A binder to this helical face of the flagellar export chaperone FliS had to reconcile two kinds of chemistry. Leucines and aromatic rings offered nonpolar surface to bury, but among them lay glutamates and arginines, which are costly to strip of water unless they receive polar partners.

The FliS sequence was: MDYQKVKGKYEEASVVTASNNEIIILMIQKALQNLEKAKIAIQICNLPEKNRLLNQVQQIVLELMTYVNMQTEEGKRVLALYDYINRRLIEANIEKSVLKVNEVEEYFMELLAAWKDVKKQHVKLKCSKE

The starting nanobody was: EVQLVESGGGLVQPGGSLRLSCAASGFTSRNFFMAWFRQAPGKEREFVAESTRGGDTKYGASVVGRFTMSRDDSKNTVYLQMNSLRAEDTAVYYCAAPELLNFTLIYAYWGQGTLVTVSS

Predicted structure:
Amino acid sequence: MDYQKVKGKYEEASVVTASNNEIIILMIQKALQNLEKAKIAIQICNLPEKNRLLNQVQQIVLELMTYVNMQTEEGKRVLALYDYINRRLIEANIEKSVLKVNEVEEYFMELLAAWKDVKKQHVKLKCSKE
Amino acid sequence: EVQLVESGGGLVQPGGSLRLSCAASGFTSRNFFMAWFRQAPGKEREFVAESTRGGDTKYGASVVGRFTMSRDDSKNTVYLQMNSLRAEDTAVYYCAAPELLNFTLIYAYWGQGTLVTVSS
Repeated sequence: MDYQKVKGKYEEASVVTASNNEIIILMIQKALQNLEKAKIAIQICNLPEKNRLLNQVQQIVLELMTYVNMQTEEGKRVLALYDYINRRLIEANIEKSVLKVNEVEEYFMELLAAWKDVKKQHVKLKCSKE
Repeated sequence: EVQLVESGGGLVQPGGSLRLSCAASGFTSRNFFMAWFRQAPGKEREFVAESTRGGDTKYGASVVGRFTMSRDDSKNTVYLQMNSLRAEDTAVYYCAAPELLNFTLIYAYWGQGTLVTVSS
């Protein structure tokens, strides 16, 4: 069986909804949305909503980890950042700290920019080959 | 503008110890990765150590067990404690930081270096 043909078939079905890069970007955007809402929840003392939102961001981080290639140095570095982000999210939740939520938000903003840059480079390479 | 300034280099005898410092200024709050490199005369630049704000550390094979990297985030400073120094540790030591936004692991920011000479 031709592995590339089978792989292409699975990727084609995936393209009906989104690419892996698009899925990762959407997850990061959702995390940023939840972090903004969590800051509001802290400020108005809505502690159940704060806990729900920050826990959802932690679950997003765990899902993002599943997309990382542990075999590369880039992947190992991204995992180190994700692990740190999870620890800061726990601290922010316990401490009700907008400051620590802001720190995590800054990391997600940098990650979003990095993933959008990867997508842009991929599109540019396609155009130059045509 | 990001500036990295190394200090603490000098002349030391084999078996001795030396501590290098790197002060970062103009840097965003996102210097999650910081690293040390070295370059001996006539040789290529060699990875020495890297640390994260989370406390993870990595060392080059030639220095593991002898060198320890640490950070003081309140001073925006990283350190390299060098023990059991050998003649082959003679080099200019550079502090470096990557741009987090570039997954290719390019270290974009470099200090001017500090000279370490290990000689009897």

Residues were numbered sequentially along each chain, not by an antibody convention. All structures and effects described here were predicted computationally, and none was checked by experiment. Each candidate was made from the working design, the best so far, and compared with it.

With the nanobody mutations p.Glu50Thr/p.Phe103Ile, predicted affinity decreased. Glu50 in CDR2 had formed a salt bridge with FliS Arg77, while Phe103 in CDR3 had rested against FliS Val78, Ala114, Trp115 and Val118. The candidate could not be placed reliably, so lost charge pairing and reduced nonpolar burial were only plausible explanations.

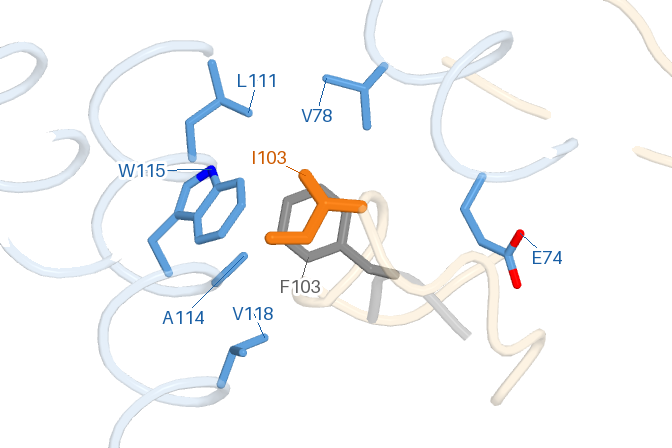
The p.Phe103Ile mutation near FliS Val78, Ala114, Trp115 and Val118, with the old side chain gray, the new one orange and target residues blue. Dashes in these pictures mark polar contacts in a single prediction; the text counts only contacts that most of the models share.

The CDR3 candidate p.Leu100Trp/p.Tyr107Glu was inferior by the score. Leu100 had fitted against FliS Leu81, Tyr107 and Glu110, whereas the nanobody's own Tyr107 had only grazed FliS Arg77. An indole may have been too bulky for the leucine's place, but no dependable structure emerged to show this.

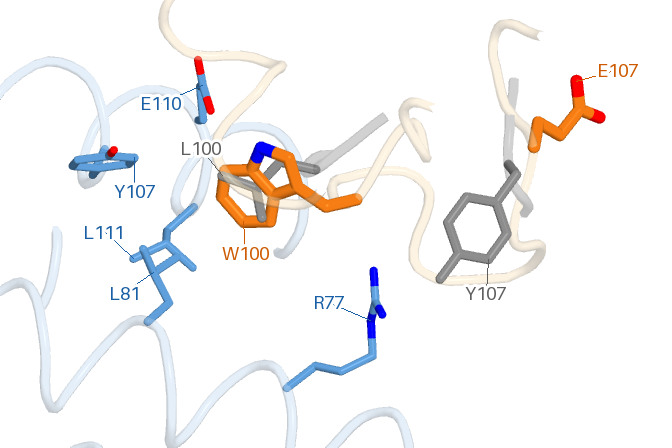
The p.Leu100Trp/p.Tyr107Glu candidate laid onto the earlier pose, near FliS Arg77, Leu81, Tyr107 and Glu110.

In CDR2, p.Arg53Val/p.Gly54Leu was expected to hurt. Arg53 had lain against FliS Tyr84, and the Gly54 backbone had hydrogen-bonded to FliS Arg87. Valine lacks arginine's reach and leucine lacks glycine's backbone freedom; either could have mattered, though the new binding geometry was uncertain.

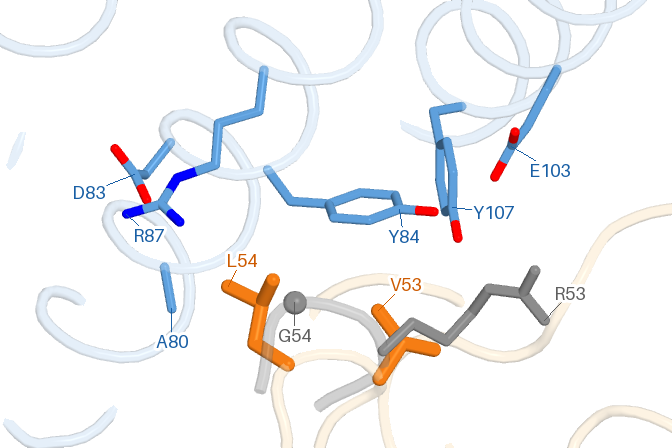
The p.Arg53Val/p.Gly54Leu mutations beside FliS Tyr84, Arg87 and Glu103.

For p.Asp56Pro/p.Leu105Ile, predicted affinity fell. Asp56 in CDR2 had made only marginal contact with FliS Ala80, while Leu105 in CDR3 had leaned on FliS Glu73, Glu74 and Arg77. Proline and the β-branched isoleucine both restrict the backbone and may have distorted their loops, but the complex was not modelled with confidence.

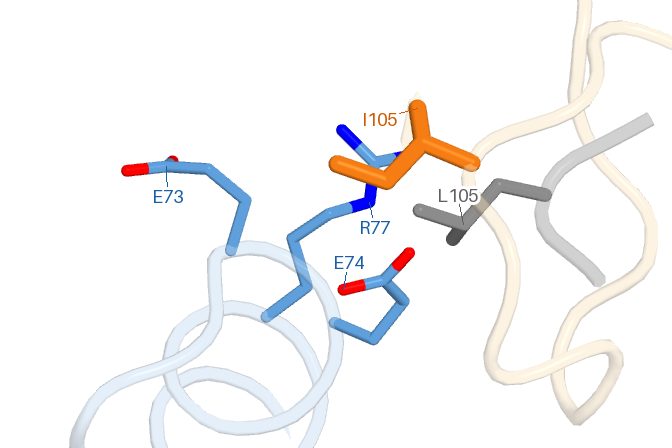
The p.Leu105Ile mutation beside FliS Glu73, Glu74 and Arg77.

When p.Phe32Ile/p.Leu105Gly was introduced, the modelled interface deteriorated. Phe32 in CDR1 had covered the hydrophobic patch of FliS Ala80, Leu81, Tyr84 and Tyr107. Giving up its ring along with the Leu105 side chain presumably reduced packing, although the new contacts could not be assigned.

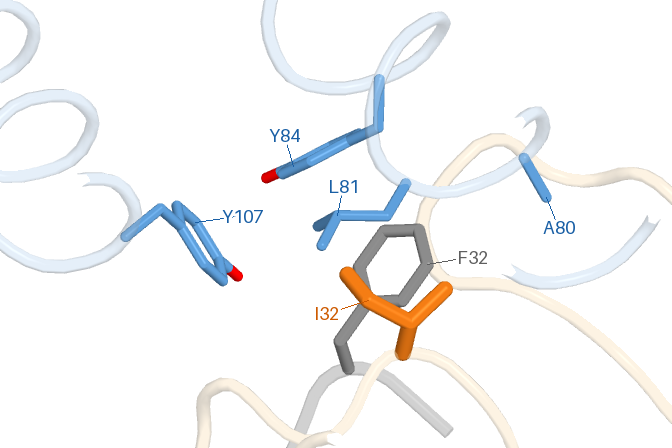
The p.Phe32Ile mutation among FliS Ala80, Leu81, Tyr84 and Tyr107.

The candidate p.Phe33Tyr/p.Glu50Gly was inferior by the score, leaving the starting nanobody as the working design. Both original residues had engaged FliS Arg77, Phe33 of CDR1 through packing and Glu50 through charge. No trustworthy pose resulted, but the outcome again suggested that this arginine needed an acidic partner.

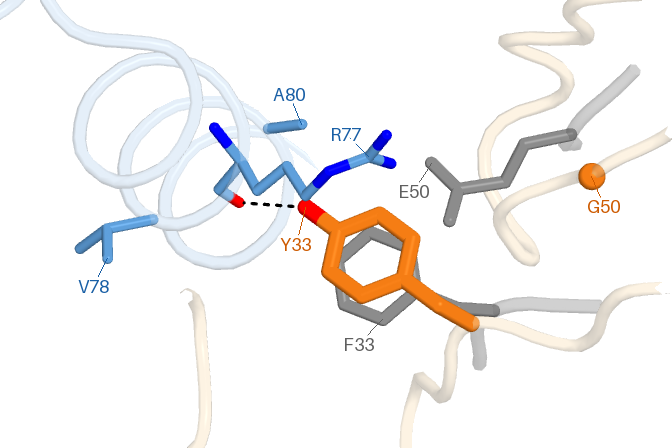
The p.Phe33Tyr/p.Glu50Gly mutations around FliS Arg77, Val78 and Ala80.

With p.Arg30His/p.Leu105Arg, predicted affinity rose, and both mutations entered the working design. In CDR1, the salt bridge from Arg30 to FliS Glu106 gave way to packing of His30 against FliS Glu103, and neighbouring Ser29 gained a hydrogen bond to FliS Glu110. Arg105 lost the leucine's packing and brought a positive charge close to FliS Arg77. A better-seated CDR1 may have outweighed that repulsion, but the contacts did not clearly explain the gain.

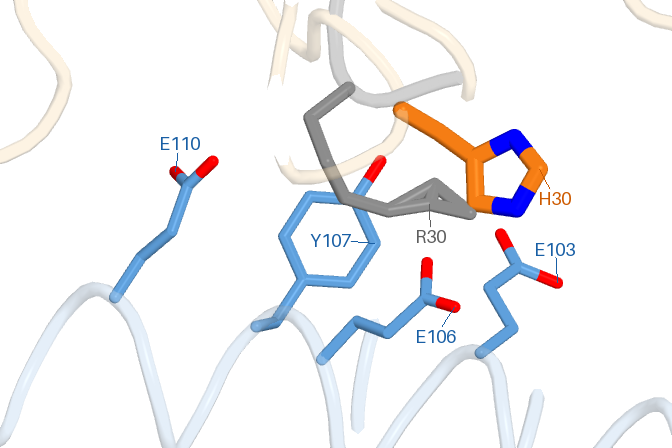
The p.Arg30His mutation near FliS Glu103, Glu106 and Glu110.

The combination p.Phe33Gln/p.Arg53Tyr was expected to hurt severely. Phe33 had packed against FliS Arg77, and Arg53 by now hydrogen-bonded to FliS Tyr84 and formed a salt bridge with FliS Glu103, despite lying near FliS Arg88. Tyrosine could not supply that charge, nor glutamine an aromatic face, and the candidate had no reliable placement.

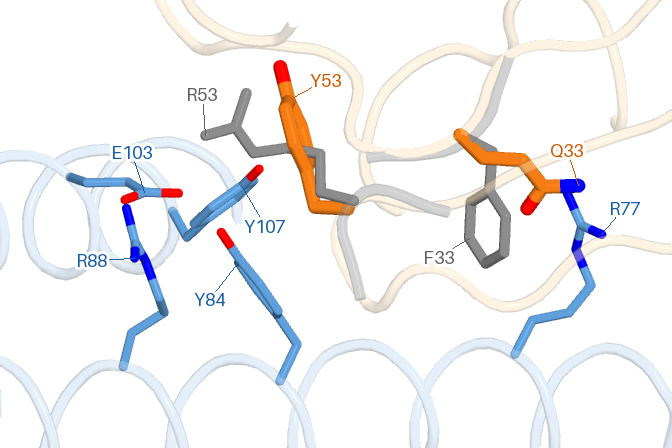
The p.Phe33Gln/p.Arg53Tyr candidate superimposed on the earlier pose, with FliS Arg77, Tyr84 and Glu103.

In CDR1, p.Ser29Arg/p.Asn31Ile improved the modelled interface and was carried forward. Arg29 replaced serine's hydrogen bond to FliS Glu110 with a salt bridge, and His30 gained a backbone hydrogen bond to FliS Glu106. A cation plausibly suited this acidic stretch of helix. Residue 31 made no persistent contact before or after, although an indirect contribution remained possible.

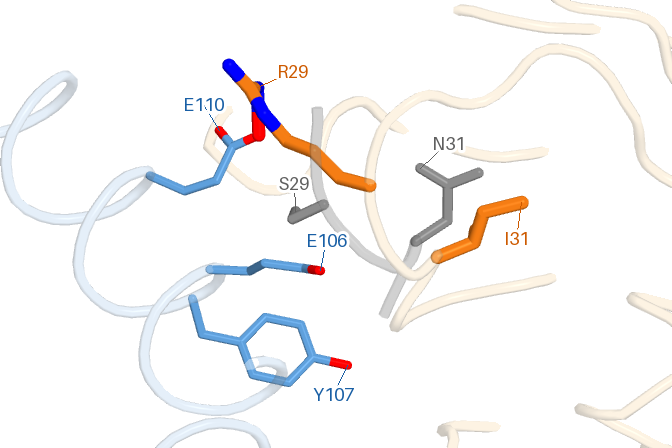
The p.Ser29Arg/p.Asn31Ile mutations with FliS Glu106, Tyr107 and Glu110.

For p.Arg29Ser/p.Arg53Ile, predicted affinity decreased. Ser29 still touched FliS Glu110 and Ile53 packed against FliS Tyr84 and Tyr107, but the salt bridges of both arginines disappeared. The nanobody shifted, separating His30 from its hydrogen bonds to FliS Glu106 and Phe32 from FliS Ala80. New CDR3 contacts with FliS Arg77, Leu111 and Trp115 apparently did not compensate.

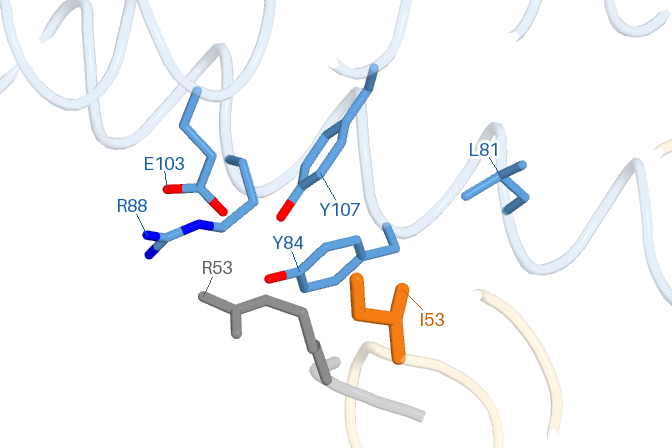
The p.Arg53Ile mutation near FliS Tyr84, Glu103 and Tyr107.

The pair p.Arg29His/p.Phe33Tyr was inferior by the score and was not retained. His29 hydrogen-bonded to FliS Glu110 in place of the salt bridge, while Tyr33 kept the packing against FliS Arg77 and added a hydrogen bond to its backbone. The lost charge, or the cost of desolvating a hydroxyl, may have exceeded the value of these bonds.

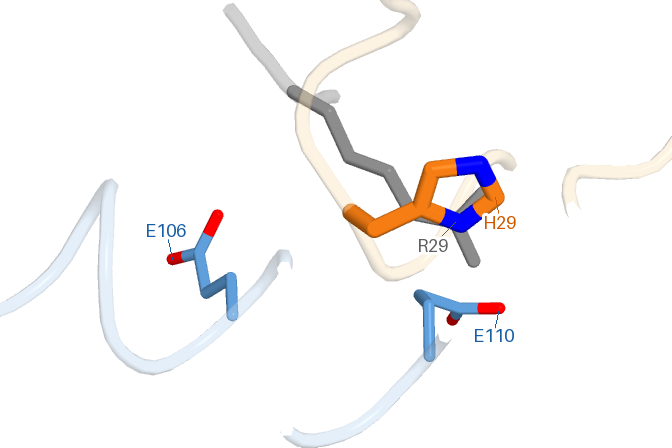
The p.Arg29His mutation beside FliS Glu106 and Glu110.

With p.Asn102Pro/p.Tyr107Arg in CDR3, predicted affinity increased, giving a new working design. Both original residues had merely brushed FliS Arg77; Pro102 now packed against FliS Val15 and Glu74, while Arg107 found no lasting partner. As the pose shifted, Leu100 gained packing against FliS Leu81 and a backbone hydrogen bond to FliS Glu110. Arg29 and Leu101 ceased packing against that glutamate, and Phe103 lost a backbone hydrogen bond to FliS Arg77. Proline may have stiffened the loop favorably, but its effect was not isolated.

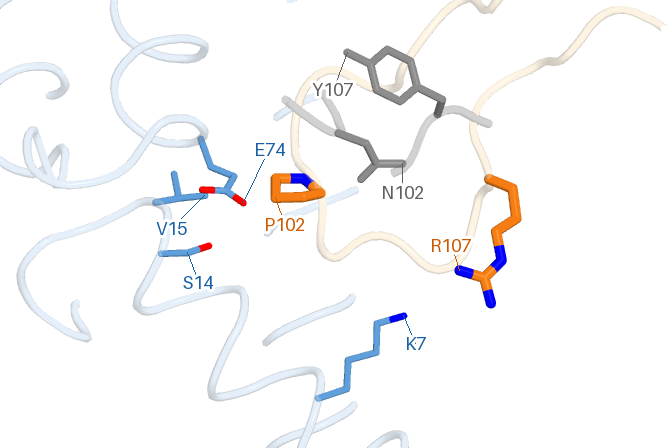
The p.Asn102Pro/p.Tyr107Arg mutations with FliS Val15 and Glu74, the old binder laid onto the new pose.

On reversion by p.His30Arg/p.Arg105Leu, predicted affinity fell sharply. Arg30 recovered its salt bridge with FliS Glu106 at the expense of histidine's hydrogen bonds. Arg105, which had by then paired with FliS Asp117, became a leucine without steady contact. The nanobody moved, losing the Leu100 hydrogen bond and its packing against FliS Val15. The value of these residues seemed to depend on the pose they supported.

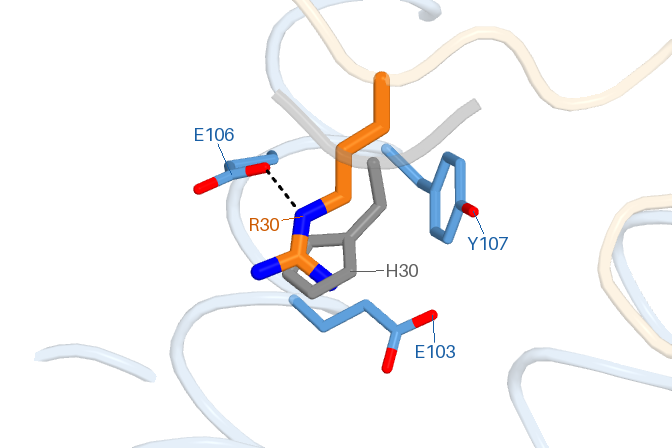
The p.His30Arg mutation beside FliS Glu103, Glu106 and Tyr107.

The CDR3 candidate p.Thr104Ser/p.Ile106Arg was superior by the score and became the working design. Serine, like threonine, scarcely reached FliS Ala114, and neither residue at position 106 engaged the target consistently. The contacts did not account for this result.

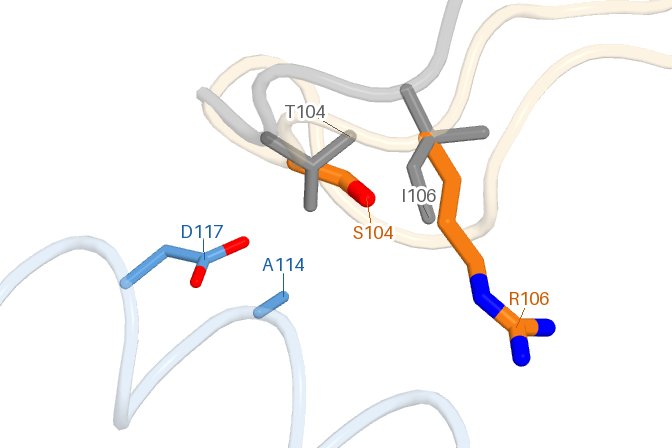
The p.Thr104Ser/p.Ile106Arg mutations with FliS Ala114 and Asp117.

With p.Pro98Lys/p.Pro102Arg, also in CDR3, the modelled interface deteriorated markedly. Lys98 put a positive charge beside FliS Arg77, which proline had only skimmed. Arg102 traded packing against FliS Glu74 for a backbone hydrogen bond, Glu99 gained one to FliS Arg77, and His30 lost packing against FliS Glu106. Repulsion and a more flexible loop were both possible causes.

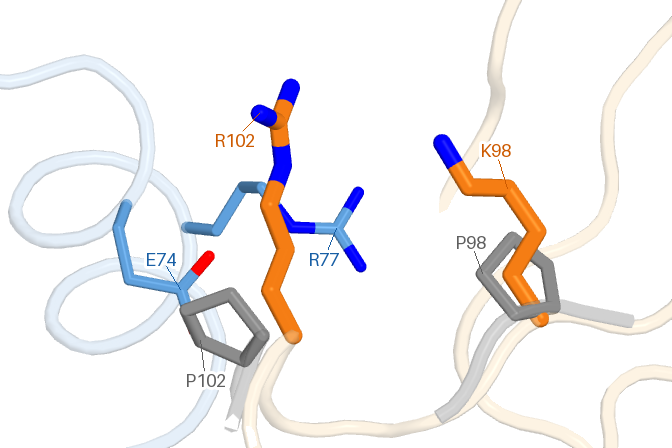
The p.Pro98Lys/p.Pro102Arg mutations near FliS Glu74 and Arg77.

The CDR2 pair p.Arg53Met/p.Gly54Thr was expected to hurt greatly. Arg53 had packed against FliS Tyr84 and paired with FliS Glu103, while Gly54 had lightly touched FliS Tyr84 and Arg87. Methionine offered length without charge, and threonine added bulk, but with no credible pose neither explanation could be checked.

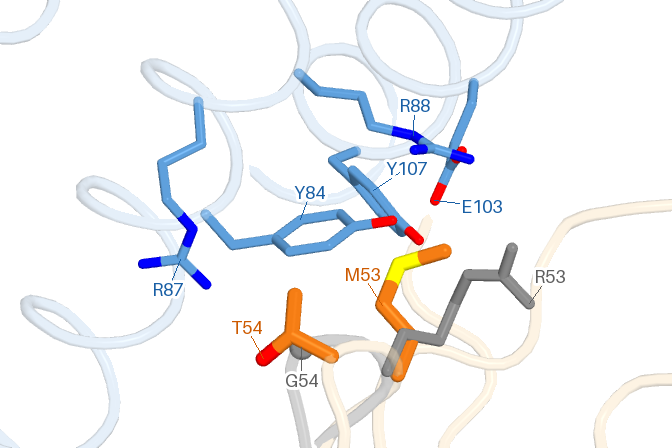
The p.Arg53Met/p.Gly54Thr candidate laid onto the earlier pose, near FliS Tyr84, Arg87 and Glu103.

The best design overall thus combined p.Ser29Arg/p.Arg30His/p.Asn31Ile in CDR1 with p.Asn102Pro/p.Thr104Ser/p.Leu105Arg/p.Ile106Arg/p.Tyr107Arg in CDR3. It was far superior to the start by the score, and its interface was predicted with confidence.

Its sequence was: EVQLVESGGGLVQPGGSLRLSCAASGFTRHIFFMAWFRQAPGKEREFVAESTRGGDTKYGASVVGRFTMSRDDSKNTVYLQMNSLRAEDTAVYYCAAPELLPFSRRRAYWGQGTLVTVSS

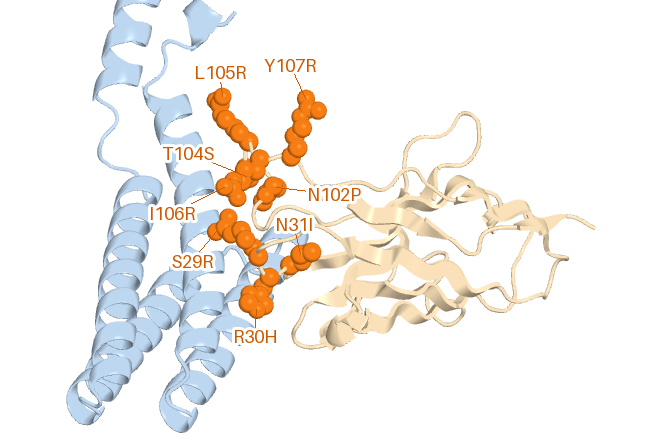
The whole final complex, with FliS pale blue, the nanobody pale orange and side chains that differ from the start as orange spheres.

The predictions favored a hydrophobic centre bordered by complementary polar groups. At the centre, aromatic Phe32 covered FliS Ala80, Leu81, Tyr84 and Tyr107, while nonpolar Leu100, Leu101 and Phe103 spanned FliS Leu81, Leu111, Ala114, Trp115 and Val118. Around it, Phe33 and acidic Glu50 held FliS Arg77, and basic Arg53 and Lys58 paired with FliS Glu103 and Glu73, respectively. The models also preferred Arg29 and hydrogen-bonding His30 beside FliS Glu106, a rigid Pro102 against FliS Glu74, and Arg105 beside FliS Asp117, although neither of these arginines kept a salt bridge in the final structure.

Candidates were disfavored when they removed the charge at nanobody position 50 or 53, replaced Phe32, Phe33 or Phe103, enlarged Gly54 or Leu100, or placed lysine at position 98 next to FliS Arg77. Because the mutations always came in pairs, each of these single-position preferences remained an inference.